# A helical minibinder against a MarR-type protein

The target is an HTH marR-type domain-containing protein from Erythrobacter, and the sequence used may represent one domain of it. The binding site spans a helix near its C-terminus and a neighboring helical region near its N-terminus.

Target sequence: MKIAFGDTSKGWTDRLGDPVVAQAERLFAYRQERIQLIDPELLGEPGWDILLYAFITAGSSRVCRPEALAKELRLSSDAIRNWIERLAERDLLQDCGATTRITPHGEAIMRRLLNAHLKDMARELGAGDGLIQFSSGSVPEGE

Starting binder, 67 residues: SSEIEAIEKQINVVISMIIYLMEIIIENPDEPDSPDGKRKRKILIEAVDEEDELEERLDELEAAAAQ

Here is the predicted structure of the unmutated complex.
Amino acid sequence: MKIAFGDTSKGWTDRLGDPVVAQAERLFAYRQERIQLIDPELLGEPGWDILLYAFITAGSSRVCRPEALAKELRLSSDAIRNWIERLAERDLLQDCGATTRITPHGEAIMRRLLNAHLKDMARELGAGDGLIQFSSGSVPEGE
Amino acid sequence: SSEIEAIEKQINVVISMIIYLMEIIIENPDEPDSPDGKRKRKILIEAVDEEDELEERLDELEAAAAQ
């Protein structure tokens, strides 16, 4: 698995060297693959997906447009606008009409959550590729 | 404050290192019990622990600044 922005995507110039944005991009791509294989109405966490997309685009020359979100998430424009309004009420997005953007509060929360997720995966991998662990009651290996 | 900013930058560095180590381990799997495999996983866990400590320090500084 490679970190490939800059190597394979010429349009990604924002957040160069920001590891959390790279992780967010991978998570977003995984979630879009799920949507393609399974109905988005059955899987839906539109609020999370909107925040994730807005986090990815923050600080870039790209803007977060509700119409692009509707297309990316395969939801109606009305559904997207409703979610943006509710997220803005919680100070997670700023609703600027034709665009929306993640707030500083939303960004801090997204970083905390993405880092926590990463650390959980790292702990599993560090414990022996995440699949081979012995609980208490097992003979420790190689002490 | 400048200490908060420094810790935030340290967190980003450690997170980058964690991501890099995970990619190395996943893309070049060693036998889990080999010396090299154990070393890589030990370094990964140490990096996770360091990030935990940096977050605790950041929380302390932000709580103090809110006073």

The binder engages the site with two helices. Its I18, M22, I25, I26 and L44 meet a nonpolar strip formed by the target's L118, M121, A122 and L125, while acidic side chains pair with the target's R26, R112, K119 and R123. All structures and outcomes here are computed, and none has been confirmed by experiment.

## The rim of the interface and the nonpolar strip

The first candidate, E27->M, is predicted to be neutral relative to the starting design. Neither side chain keeps in contact with the target, although the binder's Y20 now meets the target's W12. The starting design remains the running best.

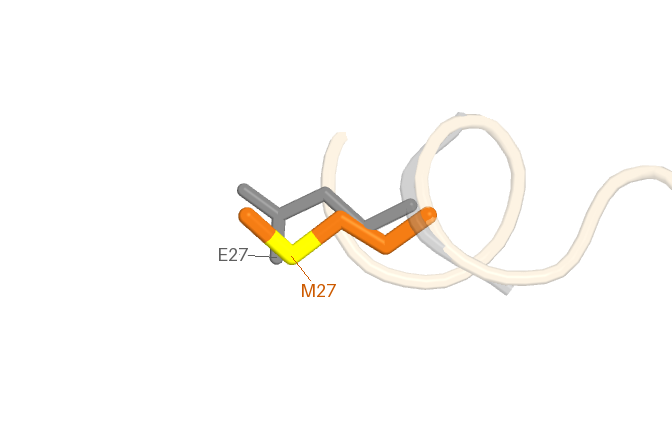
E27->M, with the old side chain gray and the new one orange; target residues, blue in these close-ups, are too distant to appear here. Each close-up shows one of several predicted models, with close polar atoms joined by dashes; the text follows the consensus of the predictions, so the two can differ.

E27->F likewise leaves predicted binding about the same. The binder settles differently, but even this large ring finds no lasting partner.

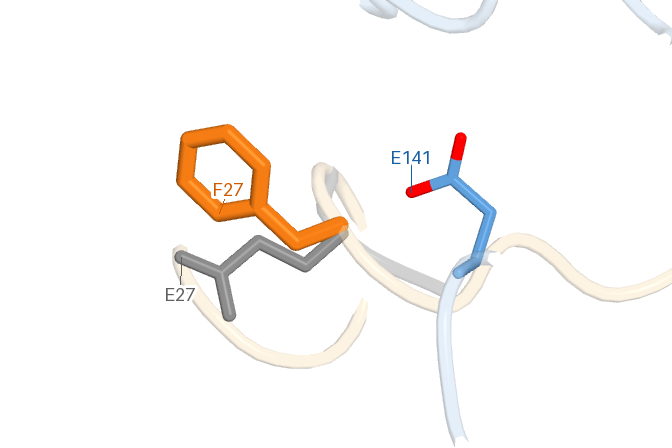
E27->F, shown with the target's E141.

L44->T, in helix 2, is predicted to diminish binding sharply. Leucine rests against the target's A122 and L125, whereas the threonine variant cannot be placed reliably. A shorter, more polar side chain probably covers this patch poorly, and threonine is also less suited to a helix.

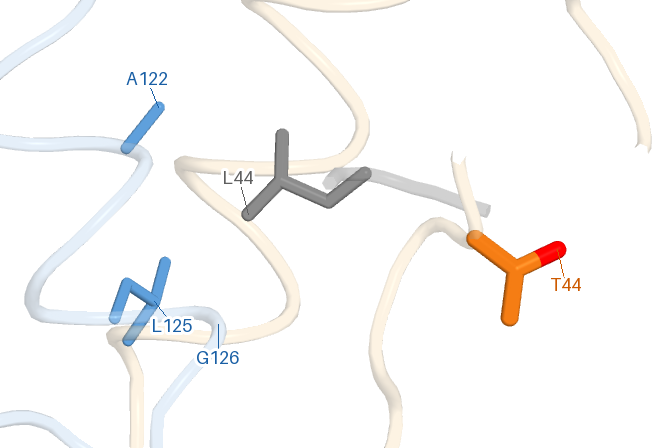
L44->T, overlaid on the earlier pose with the target's A122, L125 and G126.

P32->V makes no appreciable difference in silico. The loop proline only grazes the target's D129, and valine loses that contact. A new hydrogen bond from the binder's R41 to the backbone of the target's G126 brings no net benefit.

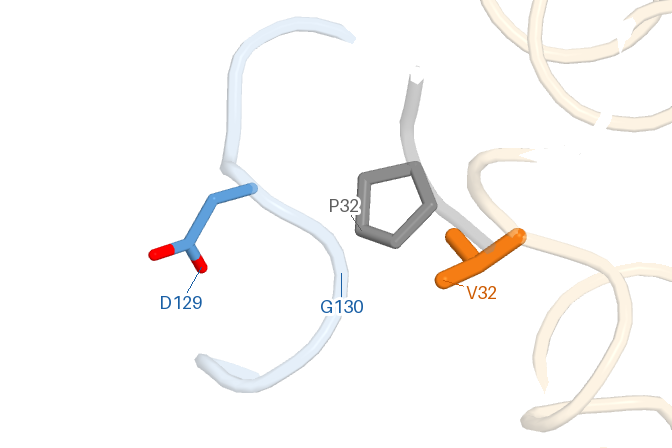
P32->V beside the target's D129 and G130.

Y20->M is also computed to be neutral. The binder shifts, but neither residue engages the target consistently, and the starting design stays in place.

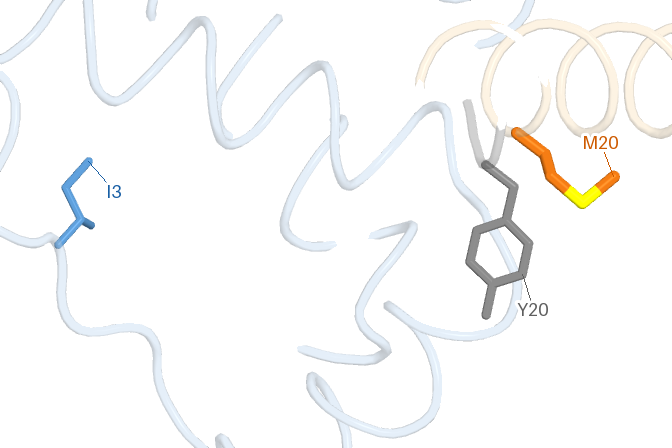
Y20->M near the target's I3.

## Helix 2 beside the target's K119

E51->F is predicted to boost binding. Glutamate forms a salt bridge with the target's K119; phenylalanine gives up that pairing and lies against both K119 and N115. Lysine has a long hydrocarbon stem, and covering it with a ring may be worth more than an exposed ion pair, especially with the binder's D52 and E55 still balancing the charge.

The binder also repositions: its I15 leaves the target's N115, its I19 leaves P19, and its E55 loses the salt bridge to R112. This candidate becomes the running best.

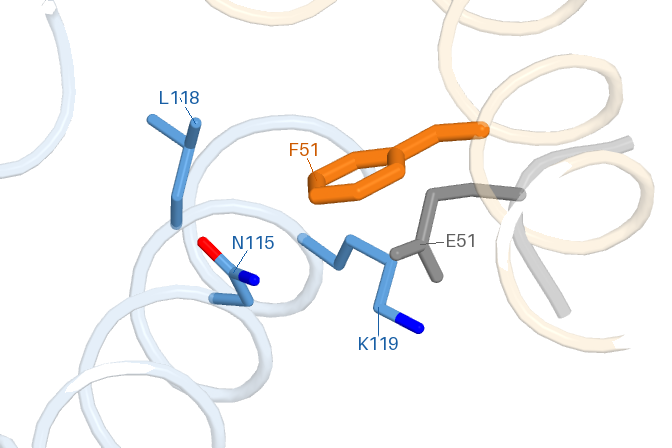
E51->F among the target's N115, L118 and K119.

## Helix 1 and the target's N-terminal region

N12->D/S16->W/E23->D outperforms the running best in silico. The binder's S16 touches only the target's W12, but tryptophan spreads across W12, L16, P19 and A22 and hydrogen-bonds to the backbone of G17. An indole suits such a site, offering a broad nonpolar face and an NH donor.

The binder's D23 preserves the salt bridge to the target's R26. Its D12 retains contact with the target's P19 but brings a negative charge close to D18. Tryptophan is the likeliest source of the gain, though it is not tested alone. All three substitutions are carried forward.

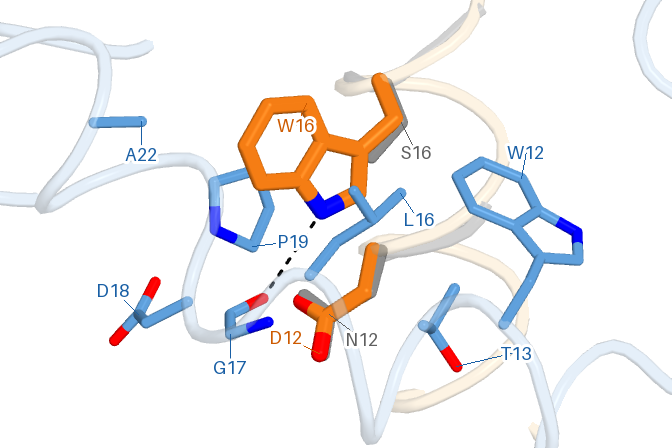
S16->W and N12->D with target residues including W12, L16, G17, D18, P19 and A22.

I15->K/W16->Y/I26->Q is predicted to bind much worse. Tyrosine still reaches the target's W12, L16 and P19 but loses A22 and the G17 hydrogen bond. Lysine keeps isoleucine's contact with P19 and adds V20, yet approaches the positively charged R111. Glutamine sets a polar group against the target's L125, and the binder's D12 loses P19. Any of the three substitutions could contribute.

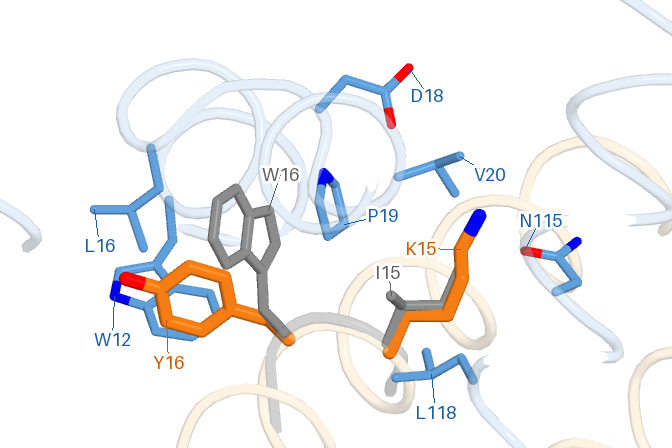
W16->Y and I15->K with target residues including W12, L16, P19 and V20.

## Along both binder helices

V48->L has little predicted effect. Leucine keeps valine's contacts with the target's K119 and R123 and also reaches A122. There is room for the larger side chain, but the extra contact earns no clear advantage, so valine is retained.

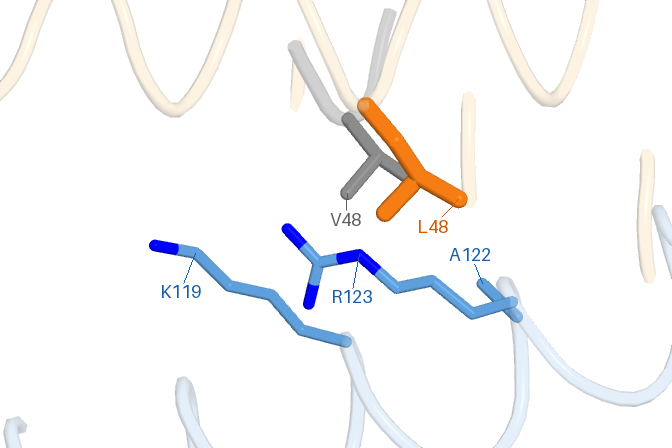
V48->L against the target's K119, A122 and R123.

For V13->D/I19->M/V48->A, the predicted result is again neutral. Aspartate abandons valine's contacts with the target's F5, S9, W12 and T13. Methionine adds the target's A22 and R26 to isoleucine's partners, Q23 and L118. Alanine loses K119 but stays against R123, with a backbone hydrogen bond to it, and the binder's Y20 picks up the target's W12. Gains and losses may cancel, or these positions may simply be tolerant.

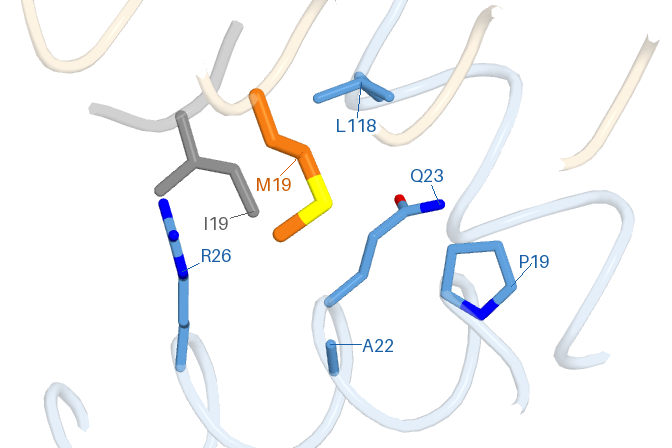
I19->M amid the target's P19, A22, Q23, R26 and L118.

D12->S performs on a par with the running best in silico. Serine still touches the target's P19 and removes the like-charge approach to D18. Meanwhile, the binder's W16 loses the target's W12, and its R41 gains a hydrogen bond to the backbone of L125. Aspartate thus appears unnecessary for the earlier gain, although it stays in the design.

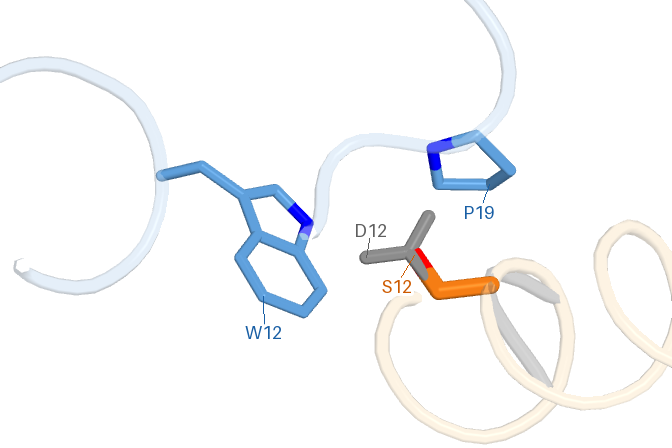
D12->S next to the target's W12 and P19.

K9->M/V13->W/D52->R is computed to be highly unfavorable, and no dependable binding arrangement emerges. In the running best, the binder's K9 pairs with the target's D14, its V13 sits against F5, S9, W12 and T13, and its D52 pairs with K119 and R123. Tryptophan may crowd valine's site, and arginine would face positive charges, but the effects cannot be separated.

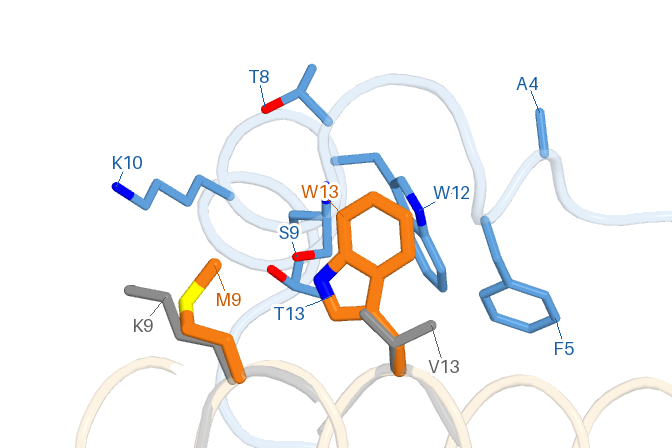
V13->W and K9->M, overlaid on the earlier pose with target residues including F5, S9, K10, W12 and T13.

V13->L/I19->H/L44->K also underperforms by a wide margin in silico, with its placement on the target uncertain. Leucine enlarges position 13, histidine brings polarity to the contact with the target's Q23 and L118, and lysine puts a charge where L44 covers A122 and L125. The lysine is a plausible culprit, given the sensitivity of that position to threonine.

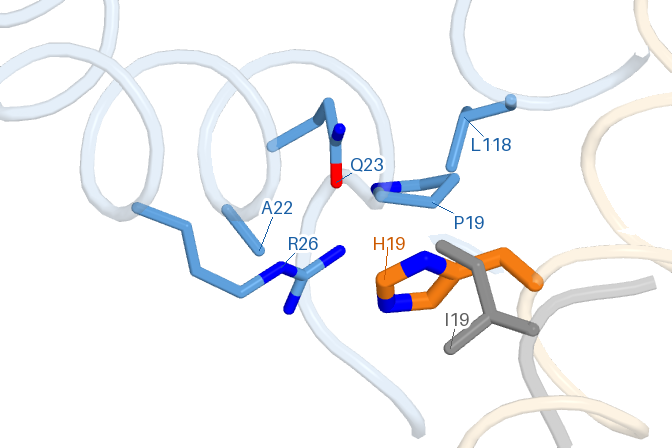
I19->H with the target's P19, A22, Q23, R26 and L118.

K9->T leaves predicted binding essentially unchanged. Lysine contacts the target's K10 and forms a salt bridge with D14, while threonine only brushes K10 and T13. That ion pair seems dispensable, perhaps because water competes well for charges at an interface edge.

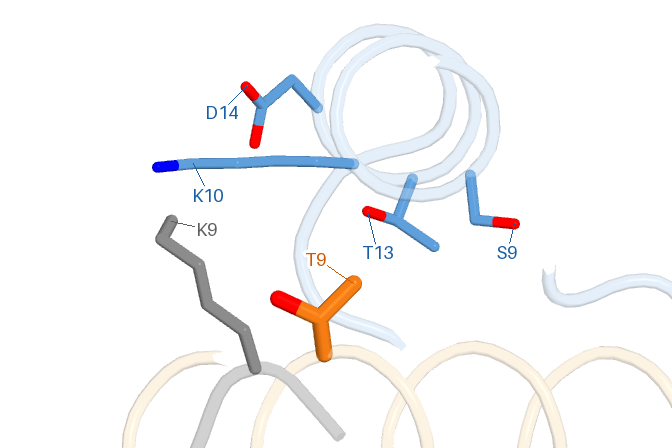
K9->T near the target's S9, K10, T13 and D14.

M22->R/L44->I/E55->R is predicted to be strongly deleterious. Methionine lies across the target's M121, A122 and L125; arginine keeps only L125 of these and hydrogen-bonds to Q23, close to the like-charged R26. Isoleucine retains A122 but loses L125. The binder's R55 trades a salt bridge with the target's K119 for proximity to R112.

The binder moves, making some new contacts but losing the hydrogen bond from its W16 to the target's G17, along with the contacts of its D12 and I15 with P19. Poorer nonpolar coverage and charge repulsion probably both contribute.

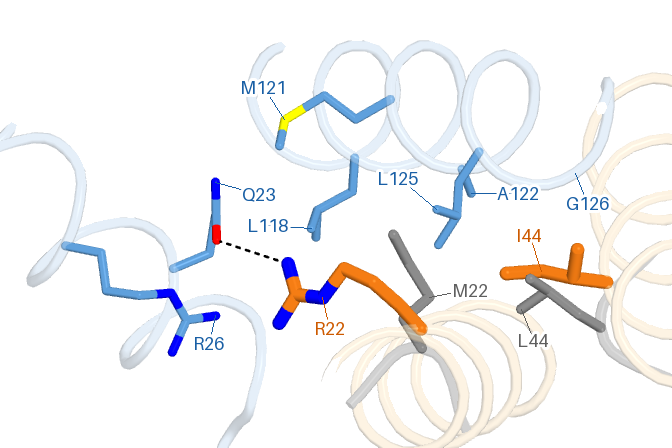
M22->R and L44->I with target residues including Q23, R26, M121, A122 and L125.

With K9->L/V13->K/L44->P, predicted binding drops steeply. The new leucine and proline have no lasting target partners, and the lysine merely skims the target's T13. Proline lacks a backbone NH and may distort helix 2. In the altered arrangement, the binder's M22, I26 and R41 lose the target's A122, L125 and G126, respectively, and new contacts with L118 and A122 do not compensate.

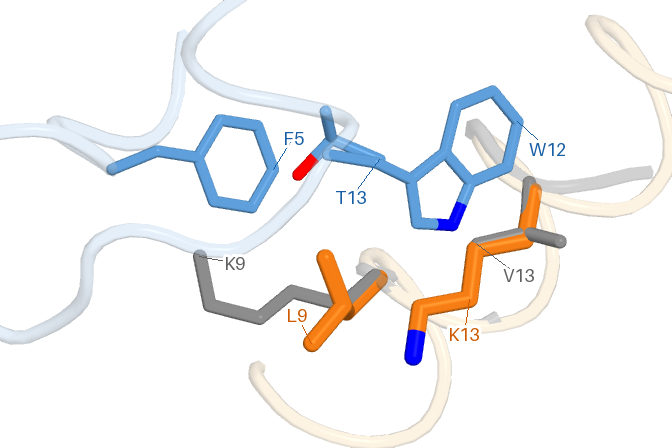
V13->K and K9->L with the target's F5, W12 and T13.

K9->R is predicted to be neutral. Arginine stays against the target's K10 without pairing with D14, and the binder's R41 gains a hydrogen bond to the backbone of L125. As with threonine, losing the salt bridge carries no evident cost.

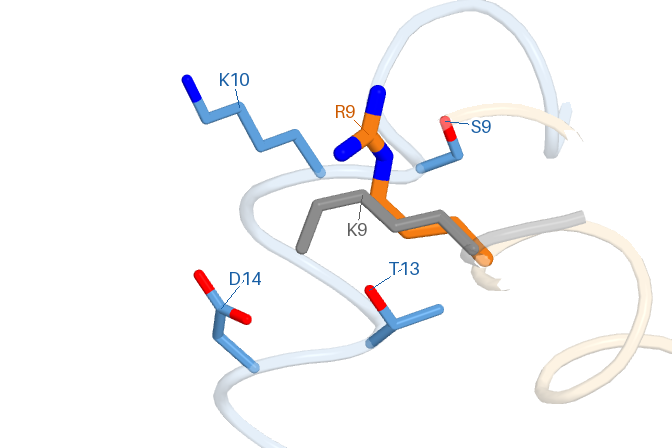
K9->R near the target's S9, K10, T13 and D14.

R39->Q, in helix 2, produces no clear change in predicted binding. The binder shifts, but neither side chain maintains contact with the target, so the running best stands.

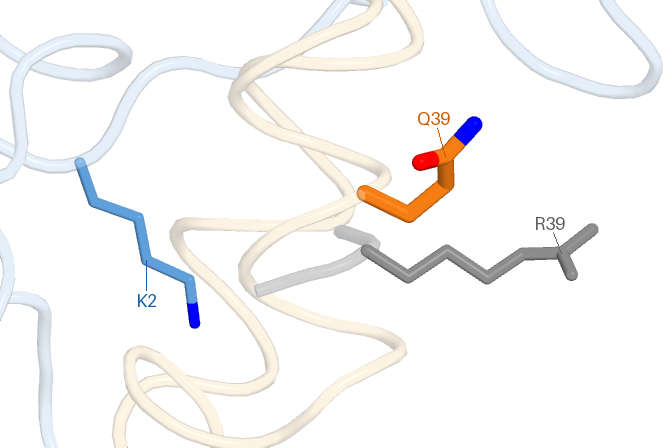
R39->Q, shown with the target's K2.

L44->K is predicted to bind far worse, and the complex cannot be modelled with confidence. Replacing the leucine that covers the target's A122 and L125 with lysine is enough on its own to cause a large loss, likely because a charged group is costly to bury there. It could also account for the earlier result with V13->L/I19->H/L44->K.

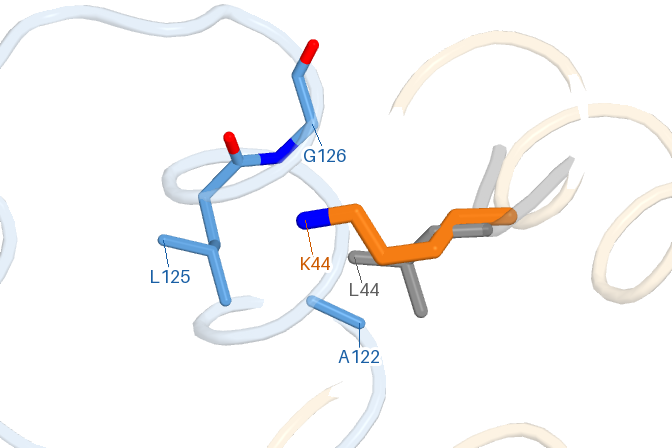
L44->K, overlaid on the earlier pose with the target's A122, L125 and G126.

## The complete interface

The overall best design carries N12->D/S16->W/E23->D/E51->F. It is predicted to bind far better than the starting design, and its interface is modelled with confidence.

Final sequence: SSEIEAIEKQIDVVIWMIIYLMDIIIENPDEPDSPDGKRKRKILIEAVDEFDELEERLDELEAAAAQ

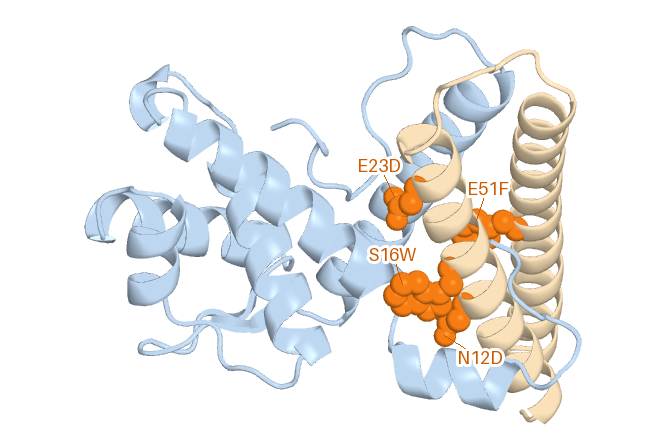
The final complex, with the target pale blue, the binder pale orange and the side chains that differ from the start as orange spheres.

The predictions favor nonpolar coverage of the target's L118, M121, A122 and L125, supplied by the binder's I18, M22, I25, I26 and L44. The evidence is clearest for leucine at position 44, where threonine and lysine are each strongly unfavorable. They also favor phenylalanine at binder position 51, against the target's N115 and K119, and probably tryptophan at 16, spanning the target's W12, L16, P19 and A22 and hydrogen-bonding to G17.

Acidic residues at binder positions 23, 52 and 55 complement the target's R26, K119 and R123, while positions 9, 12, 20, 27, 32, 39 and 48 tolerate some change without predicted gain. The predictions argue against polar or charged groups on the nonpolar strip, proline within helix 2, and positive charges facing the target's basic residues, although the last two lessons rest on combined substitutions.